# A nanobody against a bacterial MaoC-like domain-containing protein

The target, a bacterial MaoC-like domain-containing protein: MAKYYEDFQVGQEWTSPGRTITEADVTAFAMLSGDWDEIHTNEEFSKQESAYKTRIAHGMLGLSLVEGLKKRIPAFADARYIASLEWNWKFTGPILIGDTVHVKFSITKMRESKSRSDRGIIWEGGHMINQRGEVVQEGEHSLMIWRRPK

The starting nanobody, numbered sequentially rather than by an antibody scheme: QVQLQESGGGLVQPGGSLRLSCAASGFTFSLFSMGWVRQAPGEGREWVSAIFAEGDIAYYADSVKGRFTIARDNVKNTLYLLMDSLKSDDTAVYYCARLRFLNFRSLEYVDYWGQGTQVTVSS

Predicted complex (target, then binder):
Amino acid sequence: MAKYYEDFQVGQEWTSPGRTITEADVTAFAMLSGDWDEIHTNEEFSKQESAYKTRIAHGMLGLSLVEGLKKRIPAFADARYIASLEWNWKFTGPILIGDTVHVKFSITKMRESKSRSDRGIIWEGGHMINQRGEVVQEGEHSLMIWRRPK
Amino acid sequence: QVQLQESGGGLVQPGGSLRLSCAASGFTFSLFSMGWVRQAPGEGREWVSAIFAEGDIAYYADSVKGRFTIARDNVKNTLYLLMDSLKSDDTAVYYCARLRFLNFRSLEYVDYWGQGTQVTVSS
């Protein structure tokens, strides 16, 4: 069932399903993005030269999965978004190959459009959390969303 | 309307224990992250602990880690803070807080505050 601006409440929280990050995911993201940095692709280099001592996933791969995991929550999958506006996002820890991550979402702020009565803006907060309970990425995403039609 | 009512504060000697409670009403408690924030005399408010809506993951200030435990009962709509091994530095007013977003670096996302309960640790 379609979800509109009025169907969300500031402070409400959801949890996505988990998703395991594989070597194939990292390779596919390197192929798509062109980011072949050795910290993502070369285990021996990473053991010796990286602060993390093993390969890590691209930070941007993690952020891309936030949107994918969001769409596995019915409230967000059914939401009638107009446009993504801004990400304010922090990469606070690594994602290792084999980690399972999930995302806790909340509505941090909402505002009706002053110039257009048919839409509003929602700020969605997010925490990407690994199987050890550590937050590895977090921040806010603002989006324009339709108000309920009459 | 949202109401947060703290209880369980008091005077205790160093090394003692207290259990703070926060009774919540006027909202669906189980859908919101919650936290404890304290304010010592003459100081600003600072994070003590916070917990996600599901109660599965909690965070603690370094100064209280290993001594304090946050918990929530989503059936009774109550947030708890179990404080062990209390020190004089723990003397403060302790506030229950409802969070629109759990961000342990900022208080900007607290949308409702309780009235606070005084904890005094004195020899």
């Amino acid at each position: 069932m379609a979800k509109y601006y009025e169907d969300f409440q500031v402070g409400q929280e959801w949890t996505s399903p988990g998703r395991t990050i594989t070597e194939a995911d990292v390779t596919a993201f390197a192929m798509l993005s062109g980011d072949w940095d050795e910290i993502h692709t070369n285990e021996e280099f990473s053991k010796q030269e990286s602060a993390y001592k093993t390969r890590i996933a691209h930070g941007m791969l993690g952020l891309s999965l936030v949107e994918g995991l969001k769409k596995r929550i019915p409230a967000f999958a059914d939401a009638r978004y107009i446009a993504s506006l801004e990400w304010n996002w922090k990469f606070t820890g690594p994602i290792l190959i084999g980690d399972t991550v999930h995302v806790k979402f909340s509505i941090t702020k909402m505002r009706e459009s002053k110039s257009r009565s048919d839409r509003g803006i929602i700020w969605e907060g997010g925490h990407m959390i690994n199987q050890r309970g550590e937050v590895v990425q977090e921040g806010e995403h603002s989006l324009m969303i339709w108000r309920r039609p009459k | 309307q949202v109401q947060l009512q703290e209880s369980g504060g008091g005077l205790v000697q160093p090394g003692g224990s207290l259990r703070l409670s926060c009774a919540a009403s006027g909202f669906t408690f189980s859908l919101f992250s919650m936290g404890w924030v304290r304010q010592a005399p003459g100081e600003g408010r600072e994070w003590v602990s916070a917990i996600f809506a599901e109660g599965d993951i909690a965070y603690y200030a370094d100064s209280v880690k290993g001594r304090f435990t946050i918990a929530r009962d989503n059936v009774k709509n109550t947030l708890y803070l179990l404080m062990d091994s209390l020190k004089s530095d723990d003397t403060a007013v302790y506030y229950c807080a409802r969070l629109r977003f759990l961000n342990f670096r900022s208080l900007e996302y607290v949308d409702y505050w309780g009235q606070g309960t005084q904890v005094t640790v004195s020899s």

The structures and binding effects described here, however plausible, were computed and not measured.

## CDR1 and its neighbors

The first step was F32→I/F52→I. In the binder, F32 of CDR1 had rested on target G11 and Q12, and F52 of CDR2 on target K104, H127 and I129. Incorporating the pair sharply reduced predicted affinity. The variant had no reliable pose, which suggested that at least one ring was needed.

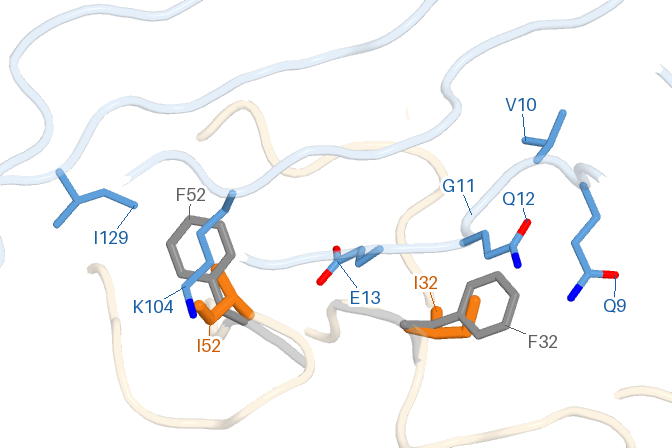
F32→I/F52→I near target G11, Q12, K104 and I129, with old side chains gray, new ones orange and target residues blue. Dashes in these pictures mark polar contacts in a single prediction; some don't hold up in repeat predictions, and the text doesn't count them.

F52→K/R100→K replaced the same CDR2 ring along with R100 of CDR3, which had lain against target V10 and hydrogen-bonded to target S106 and T108. For this pair, predicted binding was far lower, and no convincing complex emerged. Lysine may have been repelled by target K104, but the swaps could not be judged separately.

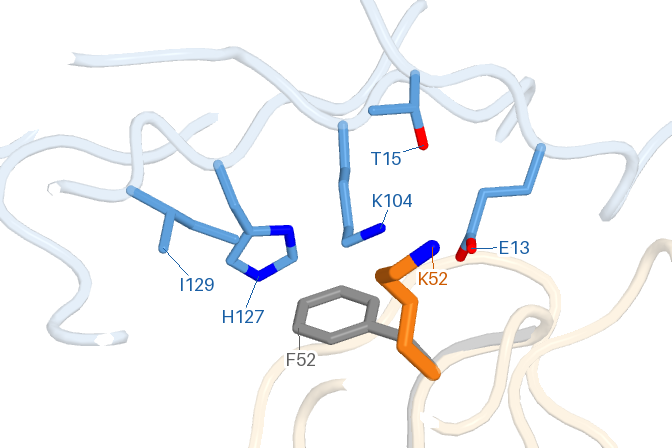
F52→K laid onto the earlier design's pose, near target K104, H127 and I129.

F52→I was then made alone, removing the ring from target K104, H127 and I129. Modelled affinity fell far below that of the start, still the running best. This swap sufficed to unsettle the pose, probably because a smaller, branched side chain could not cover the same surface as a flat ring.

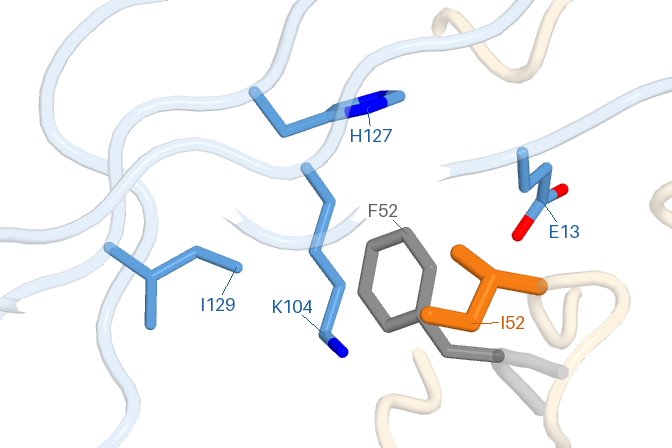
F52→I beside target E13, K104, H127 and I129.

L31→D/S33→W changed CDR1 residues that had both hydrogen-bonded to target E13, L31 backbone to backbone. With these swapped in, the nanobody ended up a much weaker predicted binder. Its placement was uncertain, perhaps because tryptophan was too bulky for the serine's space.

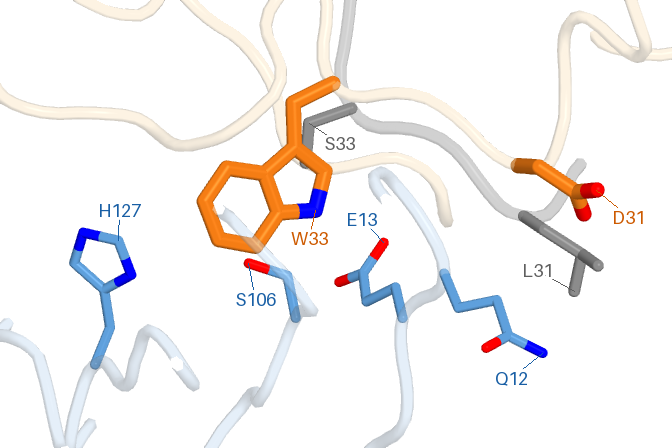
L31→D/S33→W near target Q12, E13, S106 and H127.

L31→Q changed only the leucine, whose contact had been that backbone bond to target E13. The prediction was an improvement on the running best, and the swap was kept. Q31 preserved the bond and settled against target Q12, while binder S33 gained a backbone hydrogen bond to target E13. A long polar side chain seemed to suit this polar strand.

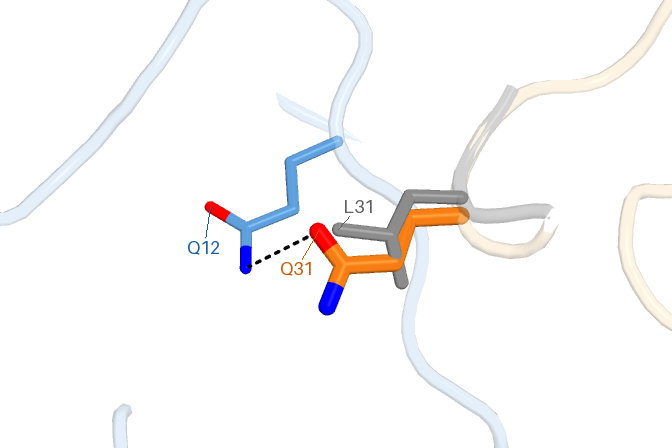
L31→Q beside target Q12.

## CDR3 and CDR1 around target V10

R100→L removed the arginine that had leaned on target V10, bonding through its own backbone to target S106 and through its side chain to the backbone of target T108. When this swap was made, expected binding went down steeply, and the pose became unreliable. Leucine's inability to form a side-chain hydrogen bond was a likely cause.

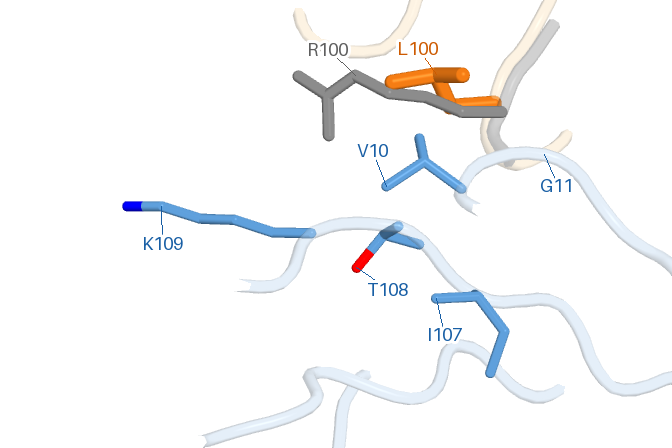
R100→L near target V10, I107 and T108.

In F32→M/S33→I/R98→D, the old residues had respectively covered target G11 and Q12, bonded to target E13 and grazed target V10. Incorporating all three greatly reduced computed affinity. No dependable pose remained to show whether the lost ring, lost hydroxyl or reversed charge mattered most.

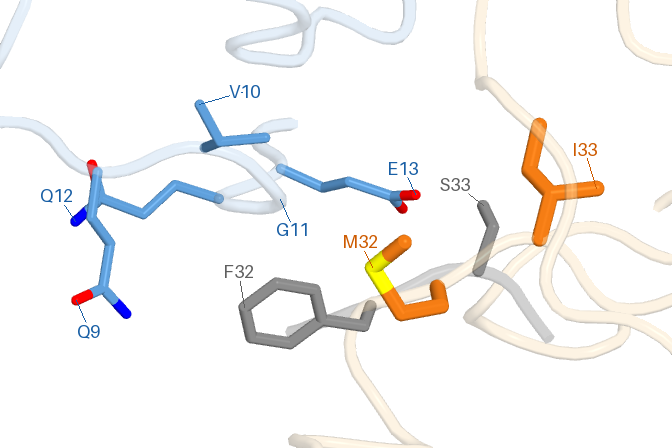
F32→M/S33→I near target G11, Q12 and E13.

R98→V changed just the CDR3 arginine that had grazed target V10. For this swap, predicted binding was lower. V98 made no lasting contact, and binder S33 lost its backbone bond to target E13. The arginine may have helped mainly by supporting the binder's loops.

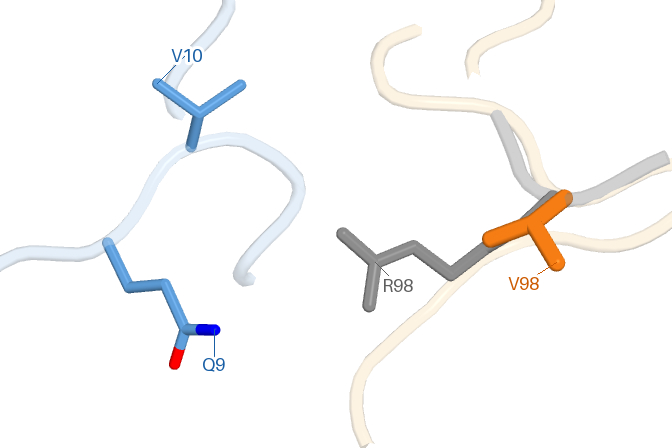
R98→V near target Q9 and V10.

## CDR2 and CDR3 across the target's strands

I57→Y/Y109→L altered I57 in CDR2, which had touched target I129, and Y109 in CDR3, which had lain on target T108 and E140 and hydrogen-bonded to the latter. Relative to the running best, modelled affinity decreased. Y57 reached target H102, I129 and G133, but L109 had no stable contact. The loss at 109 may have outweighed the wider coverage at 57.

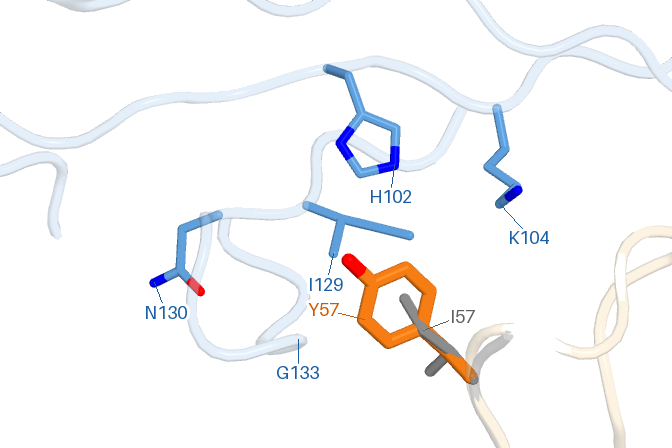
I57→Y near target H102, I129 and G133.

E54→Q/F104→L came next. Binder E54 had made a hydrogen bond to target T15 and a salt bridge to target K104, whereas binder F104, in CDR3, had no regular partner. With these swapped in, the nanobody ended up a stronger predicted binder, and both were carried forward. Q54 hydrogen-bonded to both of E54's partners and nestled against T15, although binder S33 lost its backbone bond to target E13. Binder L104 still lacked a partner, so the contacts pointed toward Q54, but neither swap was tested alone.

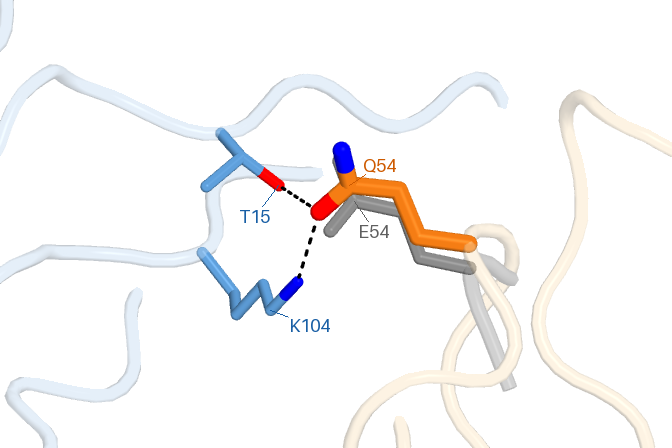
E54→Q beside target T15 and K104.

I57→T/Y109→F replaced the isoleucine on target I129 and a tyrosine that now only brushed target T108 and E140. The prediction was a large regression from the running best. T57 met target G133 instead of I129, and F109 held no contact. Lost hydrophobic packing, the missing tyrosine hydroxyl or both could have been responsible.

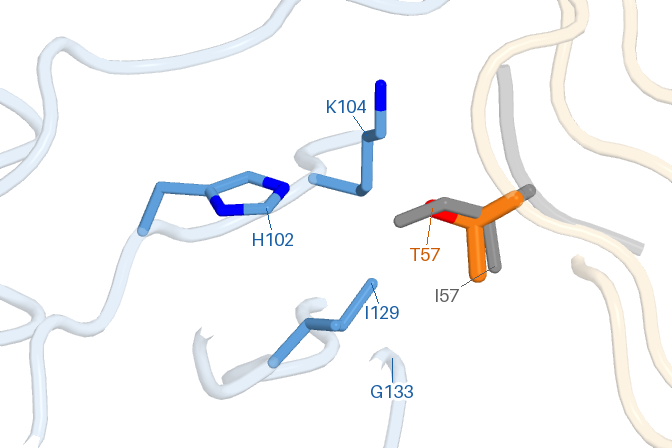
I57→T near target H102, I129 and G133.

F52→L/Q54→S/R100→S changed the ring on target E13, K104, H127 and I129, the amide bonded to target T15 and K104, and the arginine spanning target V10, S106 and T108. When these swaps were made, predicted binding went far down. The binder could not be placed with confidence, plausibly because all three side chains had lost reach.

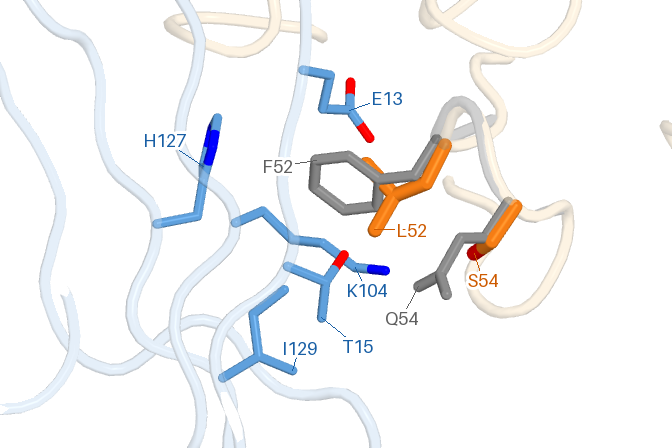
F52→L/Q54→S laid onto the earlier design's pose, near target T15, K104, H127 and I129.

Q54→G/L102→P/R105→K removed the same amide and altered CDR3. There, L102 had bonded through its backbone to target H127, and R105 had formed a salt bridge with target E138 while close to the like charge of target K90. Incorporating the set cut expected affinity severely. P102 kept the backbone bond and pressed on H127, but G54 lost contact and K105 scarcely reached E138. Binder Y59 also lost its hydrogen bond to the backbone of target G133, though binder Y109 gained packing on target E140. A loosened CDR2 was one possible explanation.

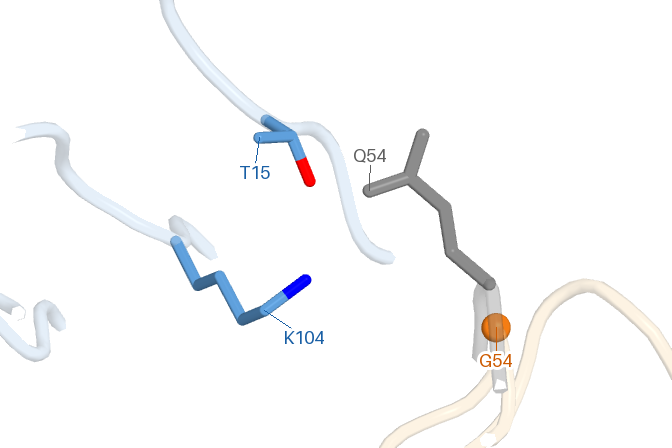
Q54→G beside target T15 and K104.

In Y59→N/L99→G, the CDR2 tyrosine had bonded to the backbone of target G133 and rested on target V135, while the CDR3 leucine had skimmed target G11. For this pair, computed binding was much lower. N59 fell out of contact and G99 still skimmed G11. New contacts from binder F101 to target G139 and binder Y109 to target E140 did not compensate. Asparagine was probably too short, and glycine may have made CDR3 too flexible.

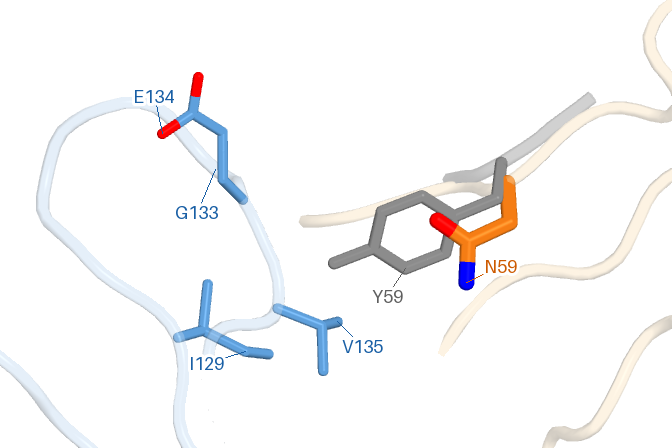
Y59→N near target G133 and V135.

Q54→S alone shortened the side chain that had bonded to target T15 and K104. Predicted affinity decreased against the running best. Serine kept the bond to K104 but lost T15, suggesting that glutamine's value lay in reaching both.

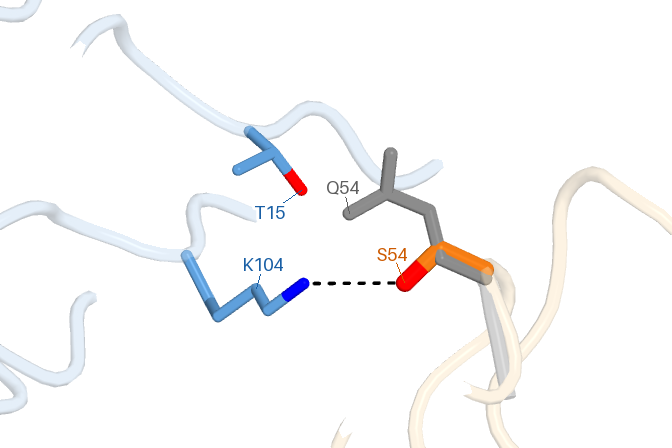
Q54→S beside target T15 and K104.

## The loops facing target V10 to E13

R98→P returned to the arginine at the base of CDR3, with its light touch on target V10. With proline swapped in, the nanobody ended up a far weaker predicted binder, lacking a trustworthy pose. So faint a contact did not explain the drop; proline may have distorted the backbone.

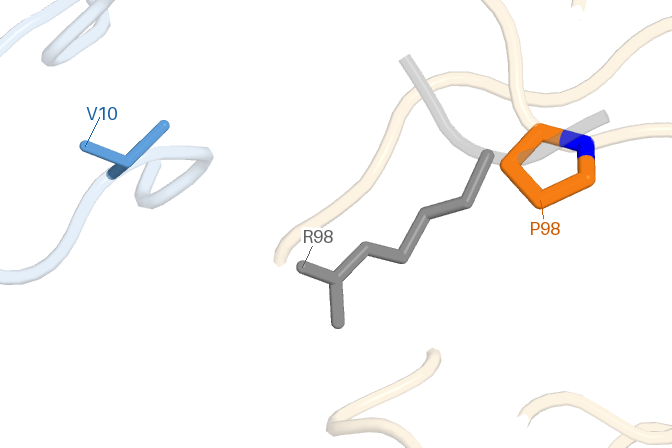
R98→P near target V10.

Q31→E/F52→Y/R105→K involved all three loops. Q31 had shared a backbone bond with target E13, F52 had covered target E13, K104, H127 and I129, and R105 had paired with target E138 near target K90. The prediction was an improvement on the running best, and all three swaps were kept. E31 retained the backbone bond and lay against target Q12. Y52 stayed on target E13, K104 and I129 and hydrogen-bonded to H127. K105 gave up the salt bridge but also escaped the nearby like charge. The added hydroxyl at 52 was an appealing explanation, though no variant isolated it.

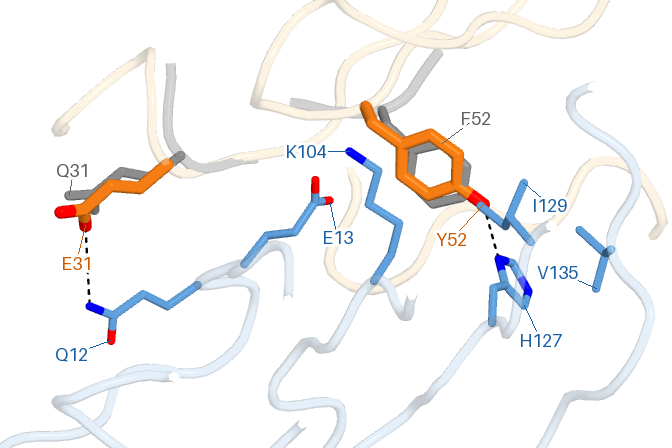
Q31→E/F52→Y near target Q12, E13, K104, H127 and I129.

## The whole interface

The best design overall carried L31→E/F52→Y/E54→Q/F104→L/R105→K and was predicted to bind far better than the start.

Its sequence: QVQLQESGGGLVQPGGSLRLSCAASGFTFSEFSMGWVRQAPGEGREWVSAIYAQGDIAYYADSVKGRFTIARDNVKNTLYLLMDSLKSDDTAVYYCARLRFLNLKSLEYVDYWGQGTQVTVSS

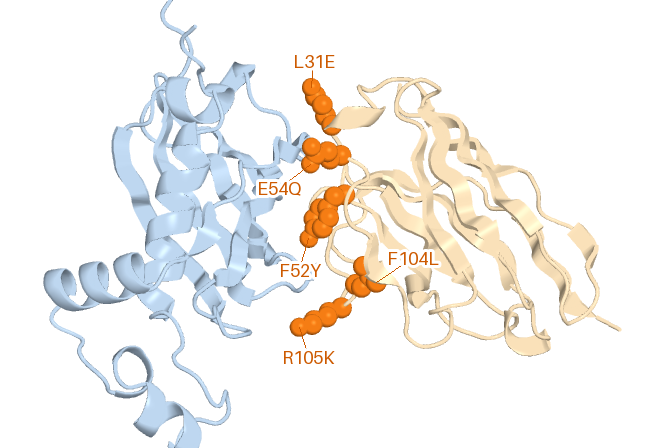
The final complex, with the target pale blue, the binder pale orange and side chains that differ from the start as orange spheres.

In the binder's CDR2, the predictions favored an aromatic ring at 52 over target K104, H127 and I129, and a polar side chain at 54 long enough to bridge target T15 and K104. Around these, the best design kept D56 paired with target K104, hydrophobic I57 on target I129 and Y59 reaching the backbone of target G133.

Along target G11 to E13, they favored a long polar residue at binder position 31, alongside aromatic F32 and small, hydrogen-bonding S33, although those last two were only changed in combinations. In CDR3, they favored arginine at 100 reaching the backbone of target T108, while binder F101, never varied, covered target T108 and G125 to H127.

The predictions argued against losing the ring at 52, shortening 54 or replacing R100. They also cautioned against treating a residue such as binder R98 as free to change merely because it hardly met the target.